The surface that the starting binder covered on this target, an ATP-binding cassette domain-containing protein from the Klebsiella/Raoultella group, consisted of a largely hydrophobic β-strand, the helices and loops beside it, and a stretch near the C-terminus. The binder was a 63-residue miniprotein with three strands and a helix. All structures and changes in binding described here were computed, and none was measured in the laboratory.

Target sequence: MFVPQQPHLPHDLLTHVLTYPCLAKVSNERLESCLKRVGLEHLCPRLNKRQSWGHILSSGEQQRLSFSRILLNIPDLICLDESTSHLDDMTAIDLISTICSELPQSIIMVVTHQKAVIDSLDMKFSIEKHYLNKC

Starting binder: STQVRDIYVINPARGVTAVVRAILRDGEIHLPMTPYGPDRDPALFDRILSGARSAARRIFAQR

This is the structural model for those sequences.
């Protein structure tokens, strides 16, 4: 799953925005649980509202929504391309930590300019040995 | 016309992180260094290498 800095938020029900691009049926309980885990609990009463969510949600709320999509899909491989750039450092660290703790079998790739996020990874994890890839 | 991005790779199950450097040169993506050698865990190495290459294609396509 590739997570860009600015997620695609179609004009639709919030339930469909959370399950985008797949329209697979997901229980409201699971949708609400994932919203709560990423700090979007205030959106739980609005799950059945059809709106242009990209115009309503702040940049930080849109980035948090991307993390709720991760928790819903449970992908084997996650790429976060500047996916916390509109969030403060502690929030960014907490969201990435949540993905790590809840999806321990997933590989997570992070591209970020937030030095605090990089420093948190270096403190929390051991660095593996590098191997040169010939050509 | 060379672009470079460092990709921080996290394996939560093993409690490890590594850096993969992706280089875009002359329309080609190069990964000159990878964190997990085939001798240690070949399946994990292939998964990370394939994933990093795929991620790099999308990262460079946006920039």

In the starting model, the binder's first strand paired with the target's Ile108 and Val110, its helix lay over the target's Ile107, Met109, Cys79 and Phe2, and its other strands followed the target from Phe125 to Asn133. Each trial made a substitution in the working design, the best binder up to that point.

The first trial was Leu44→Glu, and neither the variant nor the working design was predicted to be the better binder. Leu44, in the binder's helix, had packed against the target's Ile107, whereas glutamate found no lasting partner. The salt bridge from binder Arg5 to target Glu82 also disappeared. Other binder residues covered Ile107, which may have made the leucine dispensable.

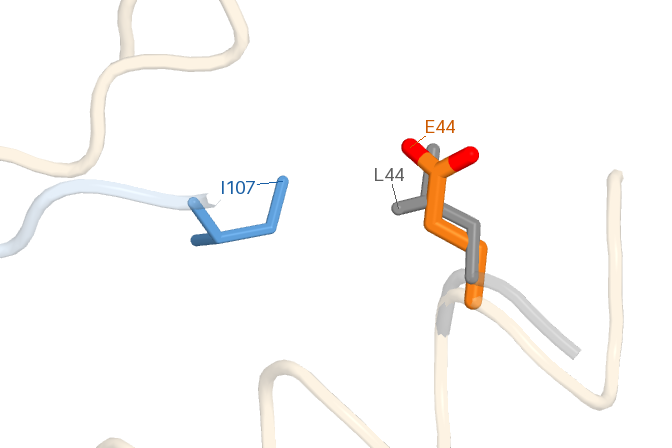
Leu44→Glu beside the target's Ile107, with the old side chain in gray, the new one in orange and target residues in blue. Throughout, dashed lines are the polar contacts of just the one model drawn; the text follows the consensus of the predictions, so the two can differ.

Following Val16→Glu, in the second strand, predicted affinity was maintained. Valine had rested on the target's Glu128, while glutamate only grazed Phe125. Binder Thr17 and Val19 lost their hydrogen bonds to the C-terminal stretch, suggesting that this pairing contributed little.

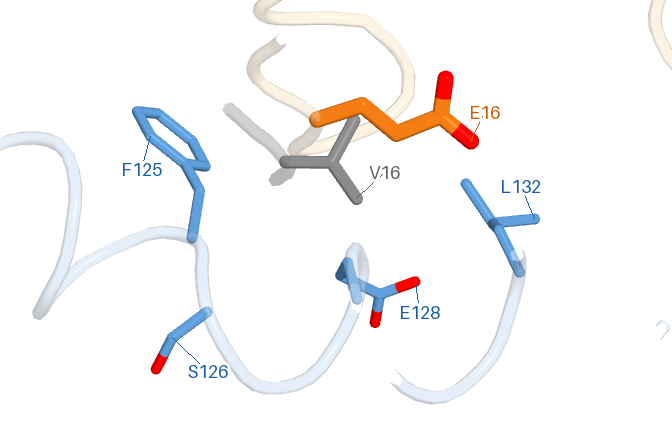
Val16→Glu with the target's Phe125, Ser126, Glu128 and Leu132.

Leu31→Ser, in the third strand, was predicted to disfavor complex formation. Leucine had only brushed the target's Asn133, and serine made no persistent contact. So small a difference hardly explained the result; the leucine may instead have supported the binder's own fold.

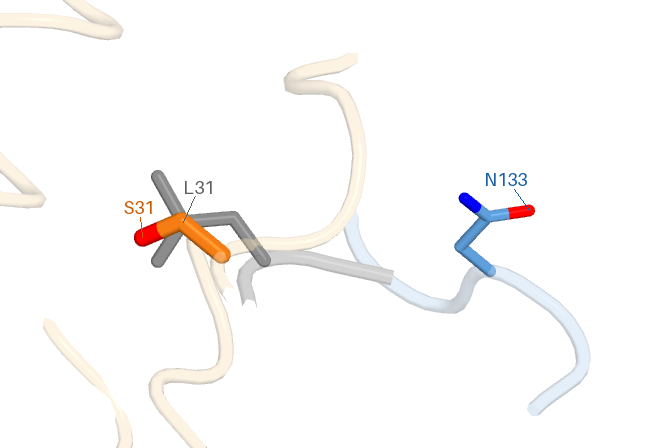
Leu31→Ser near the target's Asn133.

For Ile10→Arg, the predicted outcome was essentially no change in affinity. This first-strand isoleucine had nestled among the target's Cys100, Ile108, Leu121 and Phe125. The binder shifted, and arginine packed only against Leu121, presumably through its aliphatic stem, but the backbone hydrogen bond to Ile108 survived.

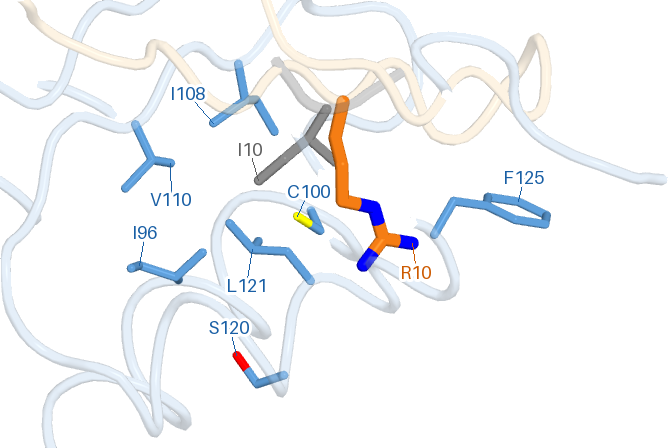
Ile10→Arg among the target's Cys100, Ile108, Leu121 and Phe125.

With Tyr36→Trp, the variant and the working design were expected to bind about equally well. Tryptophan, in a binder loop, kept tyrosine's packing against the target's Glu128 and added a hydrogen bond to it. Such bonds compete with water, which may explain the lack of benefit.

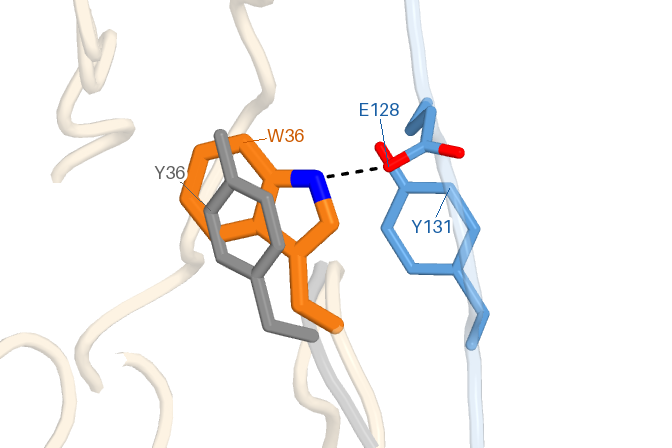
Tyr36→Trp with the target's Glu128 and Tyr131.

Predicted affinity decreased after Ala52→Phe in the helix. Alanine had sat against the target's Met109, and phenylalanine reached Leu77 and Ile107 as well. Despite the wider contact, the ring was probably too bulky for this space: binder Arg5 lost its salt bridge, and backbone bonds along the C-terminal stretch rearranged.

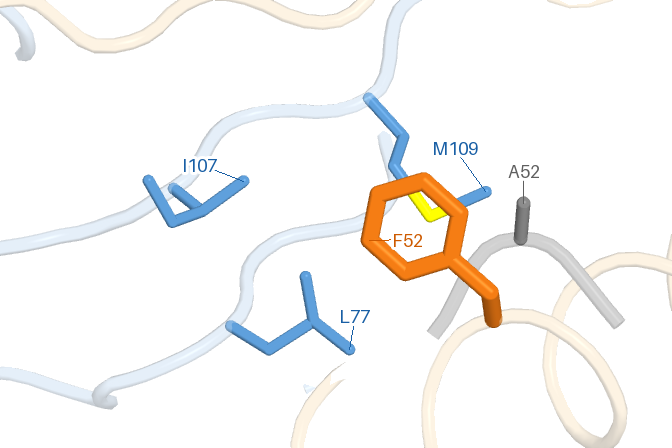
Ala52→Phe against the target's Leu77, Ile107 and Met109.

Ile10→Val was predicted to leave complex formation unaffected. The shorter side chain gave up packing on the target's Cys100 and Ile108 but retained Leu121, Phe125 and the backbone bond. Binder Pro12 now rested on Ile108, perhaps compensating.

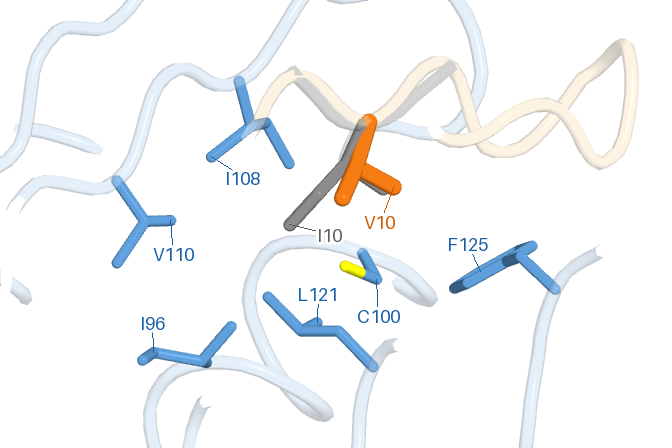
Ile10→Val with the target's Cys100, Ile108, Leu121 and Phe125.

Val9→Leu, also in the first strand, brought no appreciable change in computed affinity. Valine had lightly touched the target's Ile107, Ile108 and Met109, and leucine settled against Ile107. Either aliphatic side chain seemed to suit this nonpolar surface.

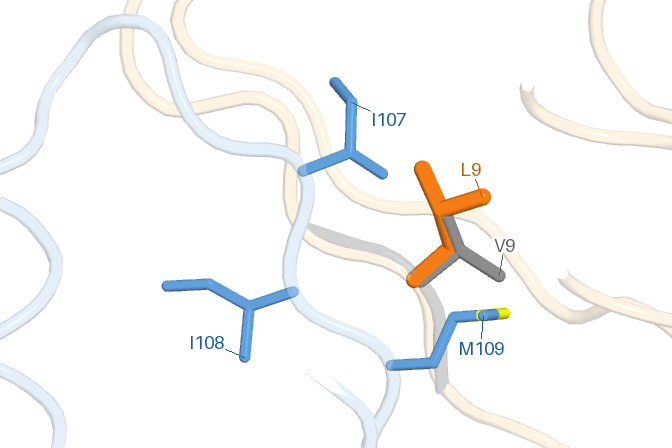
Val9→Leu beside the target's Ile107, Ile108 and Met109.

Between the Ile10→Pro variant and the working design, the better predicted binder was the working design. Proline still packed on the target's Cys100, Leu121 and Phe125, but it has no amide hydrogen, and the backbone bond to Ile108 vanished, as did that from binder Ala13 to target Pro104. Since arginine and valine had both kept the Ile108 bond, strand pairing appeared to matter more here than side-chain identity.

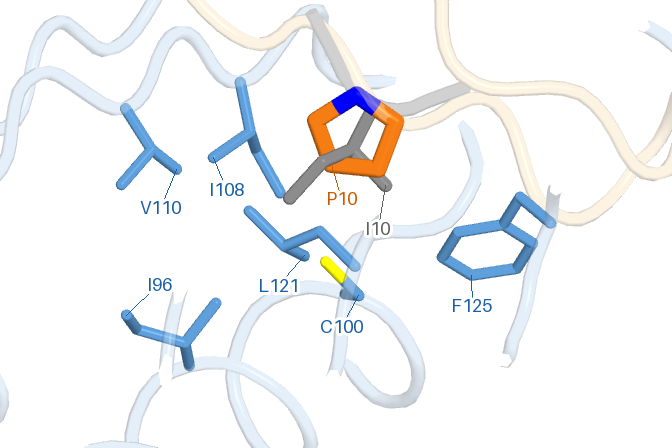
Ile10→Pro with the target's Cys100, Ile108, Leu121 and Phe125.

After Thr34→Ser, in the third strand, modelled affinity held steady. Serine preserved the main-chain pairing with the target's Tyr131 but lacked threonine's additional hydrogen bond to that residue's backbone, which was apparently expendable.

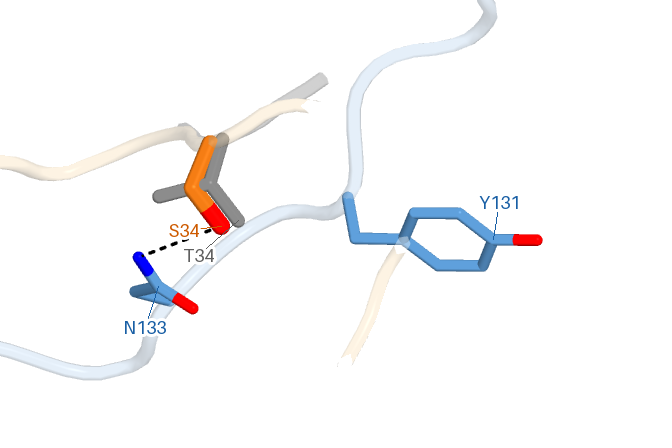
Thr34→Ser with the target's Tyr131 and Asn133.

Thr17→Met, in the second strand, was predicted neither to favor nor to hinder complex formation. Threonine had packed on the target's Phe125; the longer methionine also reached Leu121, Asp122 and Ile127, with its backbone bonds intact. Binder Ile10 meanwhile lost touch with target Cys100, possibly offsetting the added packing.

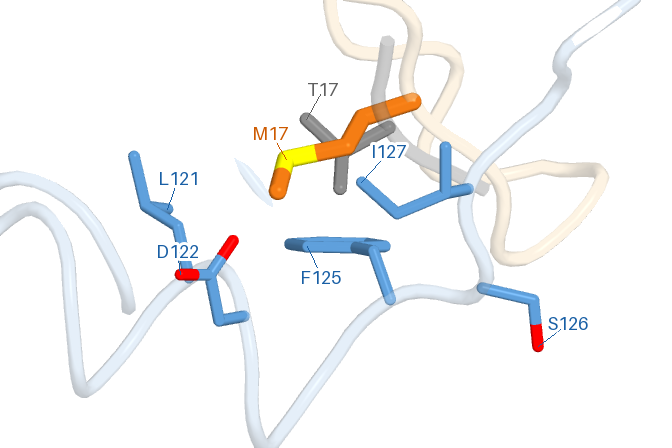
Thr17→Met among the target's Leu121, Asp122, Phe125 and Ile127.

The predicted outcome of Val16→Asn was unchanged affinity. Asparagine replaced valine's packing on the target's Glu128 with a hydrogen bond. Nonpolar, acidic and neutral polar side chains had now fared alike here, suggesting an undemanding position.

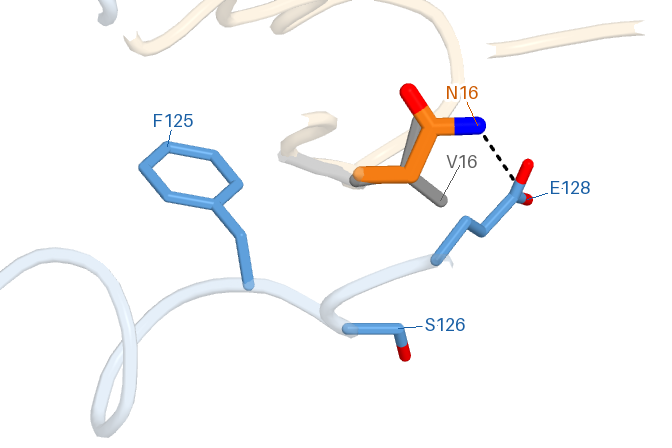
Val16→Asn with the target's Phe125, Ser126 and Glu128.

The Leu31→Glu variant was expected to bind less well than the working design. Glutamate, like leucine, merely skimmed the target's Asn133, while neighboring binder Pro32 lost its backbone bond to that residue. Both polar replacements had now lowered predicted affinity, consistent with a structural role for the leucine.

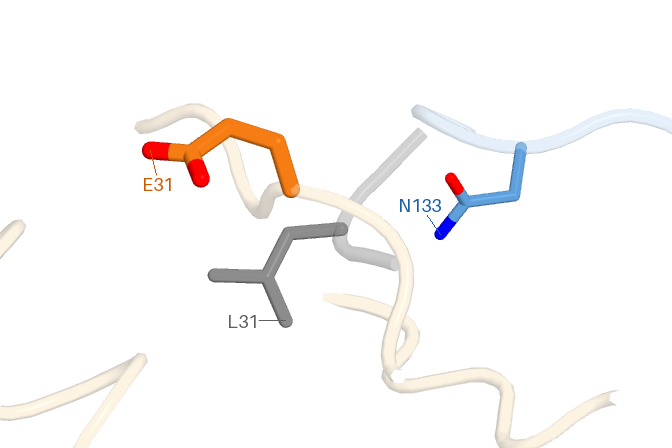
Leu31→Glu near the target's Asn133.

Predicted affinity increased with Asn11→Val, and this variant became the working design. Both residues, at the end of the first strand, packed on the target's Ile107, and binder Ala13 gained contact with target Gln105. Valine plausibly offered Ile107 a better nonpolar partner, and its β-branching favors strand geometry. The gain came despite loss of the Arg5 salt bridge.

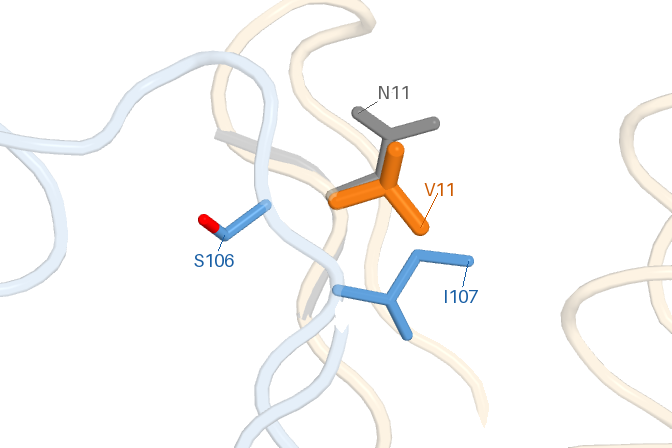
Asn11→Val beside the target's Ser106 and Ile107.

Pro32→Ala was predicted to favor complex formation and was carried forward alongside Val11. In the working design, this third-strand proline had packed on the target's Leu132 and Cys135; alanine had no regular partner. Elsewhere, binder Arg5 regained target Glu82, and binder Gln62 left target Phe2 to hydrogen-bond with Asp81, which lost its salt bridge to binder Arg63. The local contacts did not explain the gain, though removing proline may have relaxed the binder's strand.

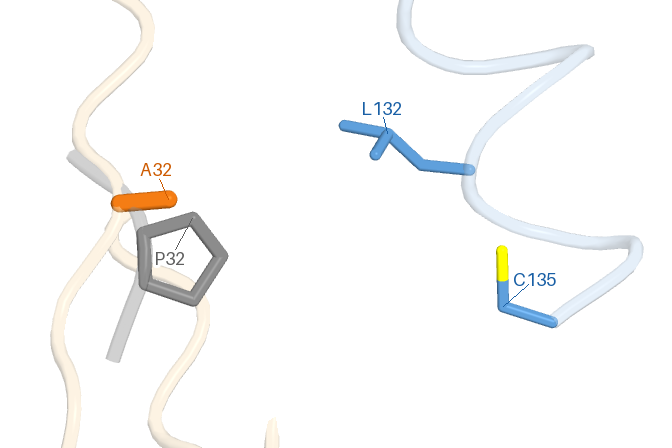
Pro32→Ala near the target's Leu132 and Cys135.

For Gly51→Glu, in the helix, the prediction was no clear change in affinity. Glutamate packed on the target's Leu77 and Met109, which glycine had scarcely reached, and binder Arg47 formed a salt bridge with target Asp76. These additions may have been balanced by the loss of the Arg5 salt bridge and of binder Leu44's contact with Ile107.

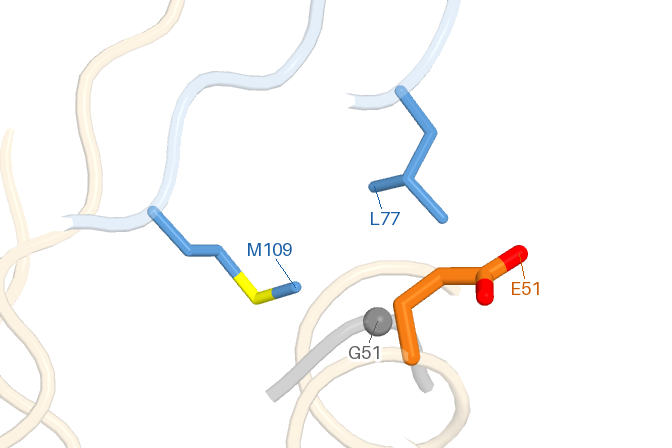
Gly51→Glu against the target's Leu77 and Met109.

Of the Ala18→Leu variant and the working design, the latter was the stronger binder in the model. Alanine, in the second strand, had made no consistent target contact. Leucine packed on the target's Phe125, but the binder shifted, separating its Ala13 from target Pro104 and its Ile48 from target Ile107. The added bulk seemed to buy one contact at the expense of the overall fit.

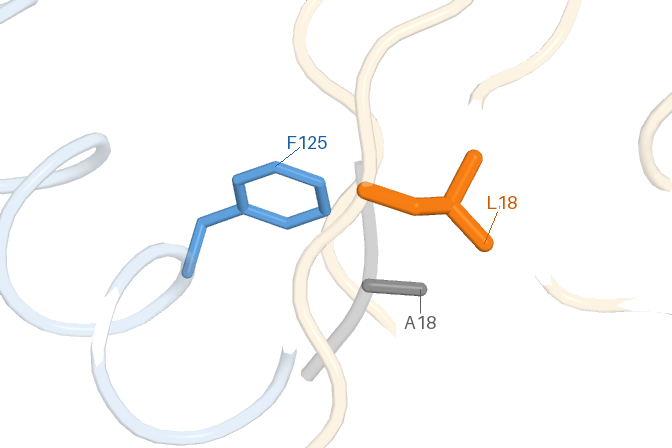
Ala18→Leu beside the target's Phe125.

Following Asp6→Met, in the first strand, computed affinity stayed about the same. Both side chains made only glancing contact with the target's Val110 and Val111, so the more hydrophobic residue apparently found little to bury. The Arg5 salt bridge was again lost.

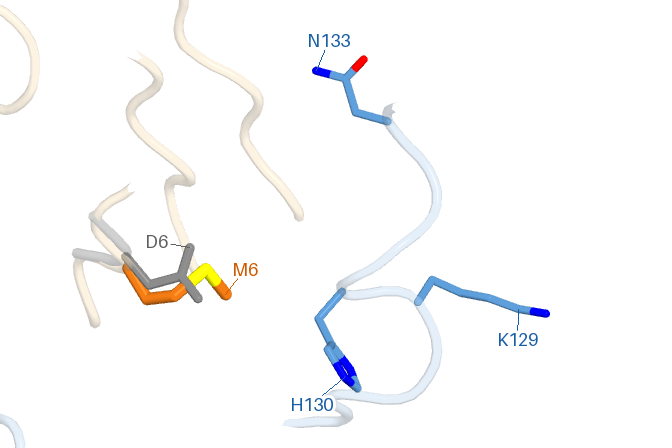
Asp6→Met with the target's Lys129, His130 and Asn133.

The best design overall carried Asn11→Val/Pro32→Ala. It was predicted to bind far better than the starting design, with a confidently modelled interface.

Final binder: STQVRDIYVIVPARGVTAVVRAILRDGEIHLAMTPYGPDRDPALFDRILSGARSAARRIFAQR

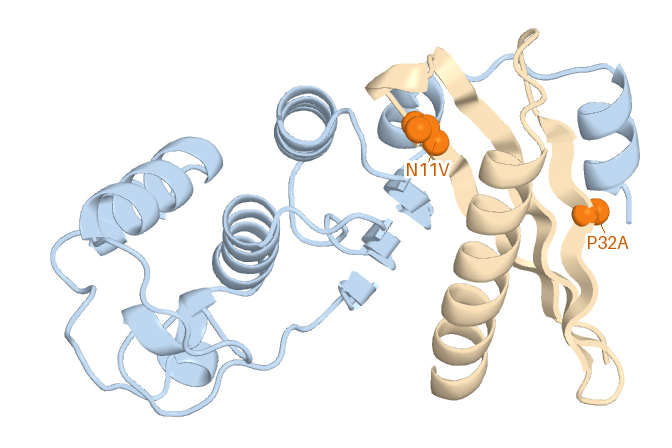
The final complex, with the target in pale blue, the binder in pale orange and the side chains that differ from the start as orange spheres.

The predictions favored a binder anchored on the target's strand from Ile107 to Val111. Binder Tyr8 and Ile10 paired with the backbone of Val110 and Ile108, and Ala13 extended the bonding to Pro104. Nonpolar side chains completed the fit: binder Ile7 and Val9 on Met109, Val11 on Ile107, Tyr8 on Ile118 and Leu121, and Ile10 and Pro12 on Cys100. From the binder's helix, Leu44, Arg47 and Ile48 covered Ile107, Ala55 met Cys79, and Ile59 met Phe2 and Val111. The starting contacts with the target from Phe125 to Asn133 were absent from the final interface, and the Arg5 salt bridge came and went without tracking the outcome.

The preferred pattern was therefore an unbroken pairing strand, with valine rather than asparagine at binder position 11, small residues at 18 and 52, leucine at 31 and alanine rather than proline at 32. The predictions argued against proline at 10, polar residues at 31, and bulk at 18 or 52, even where it added contacts.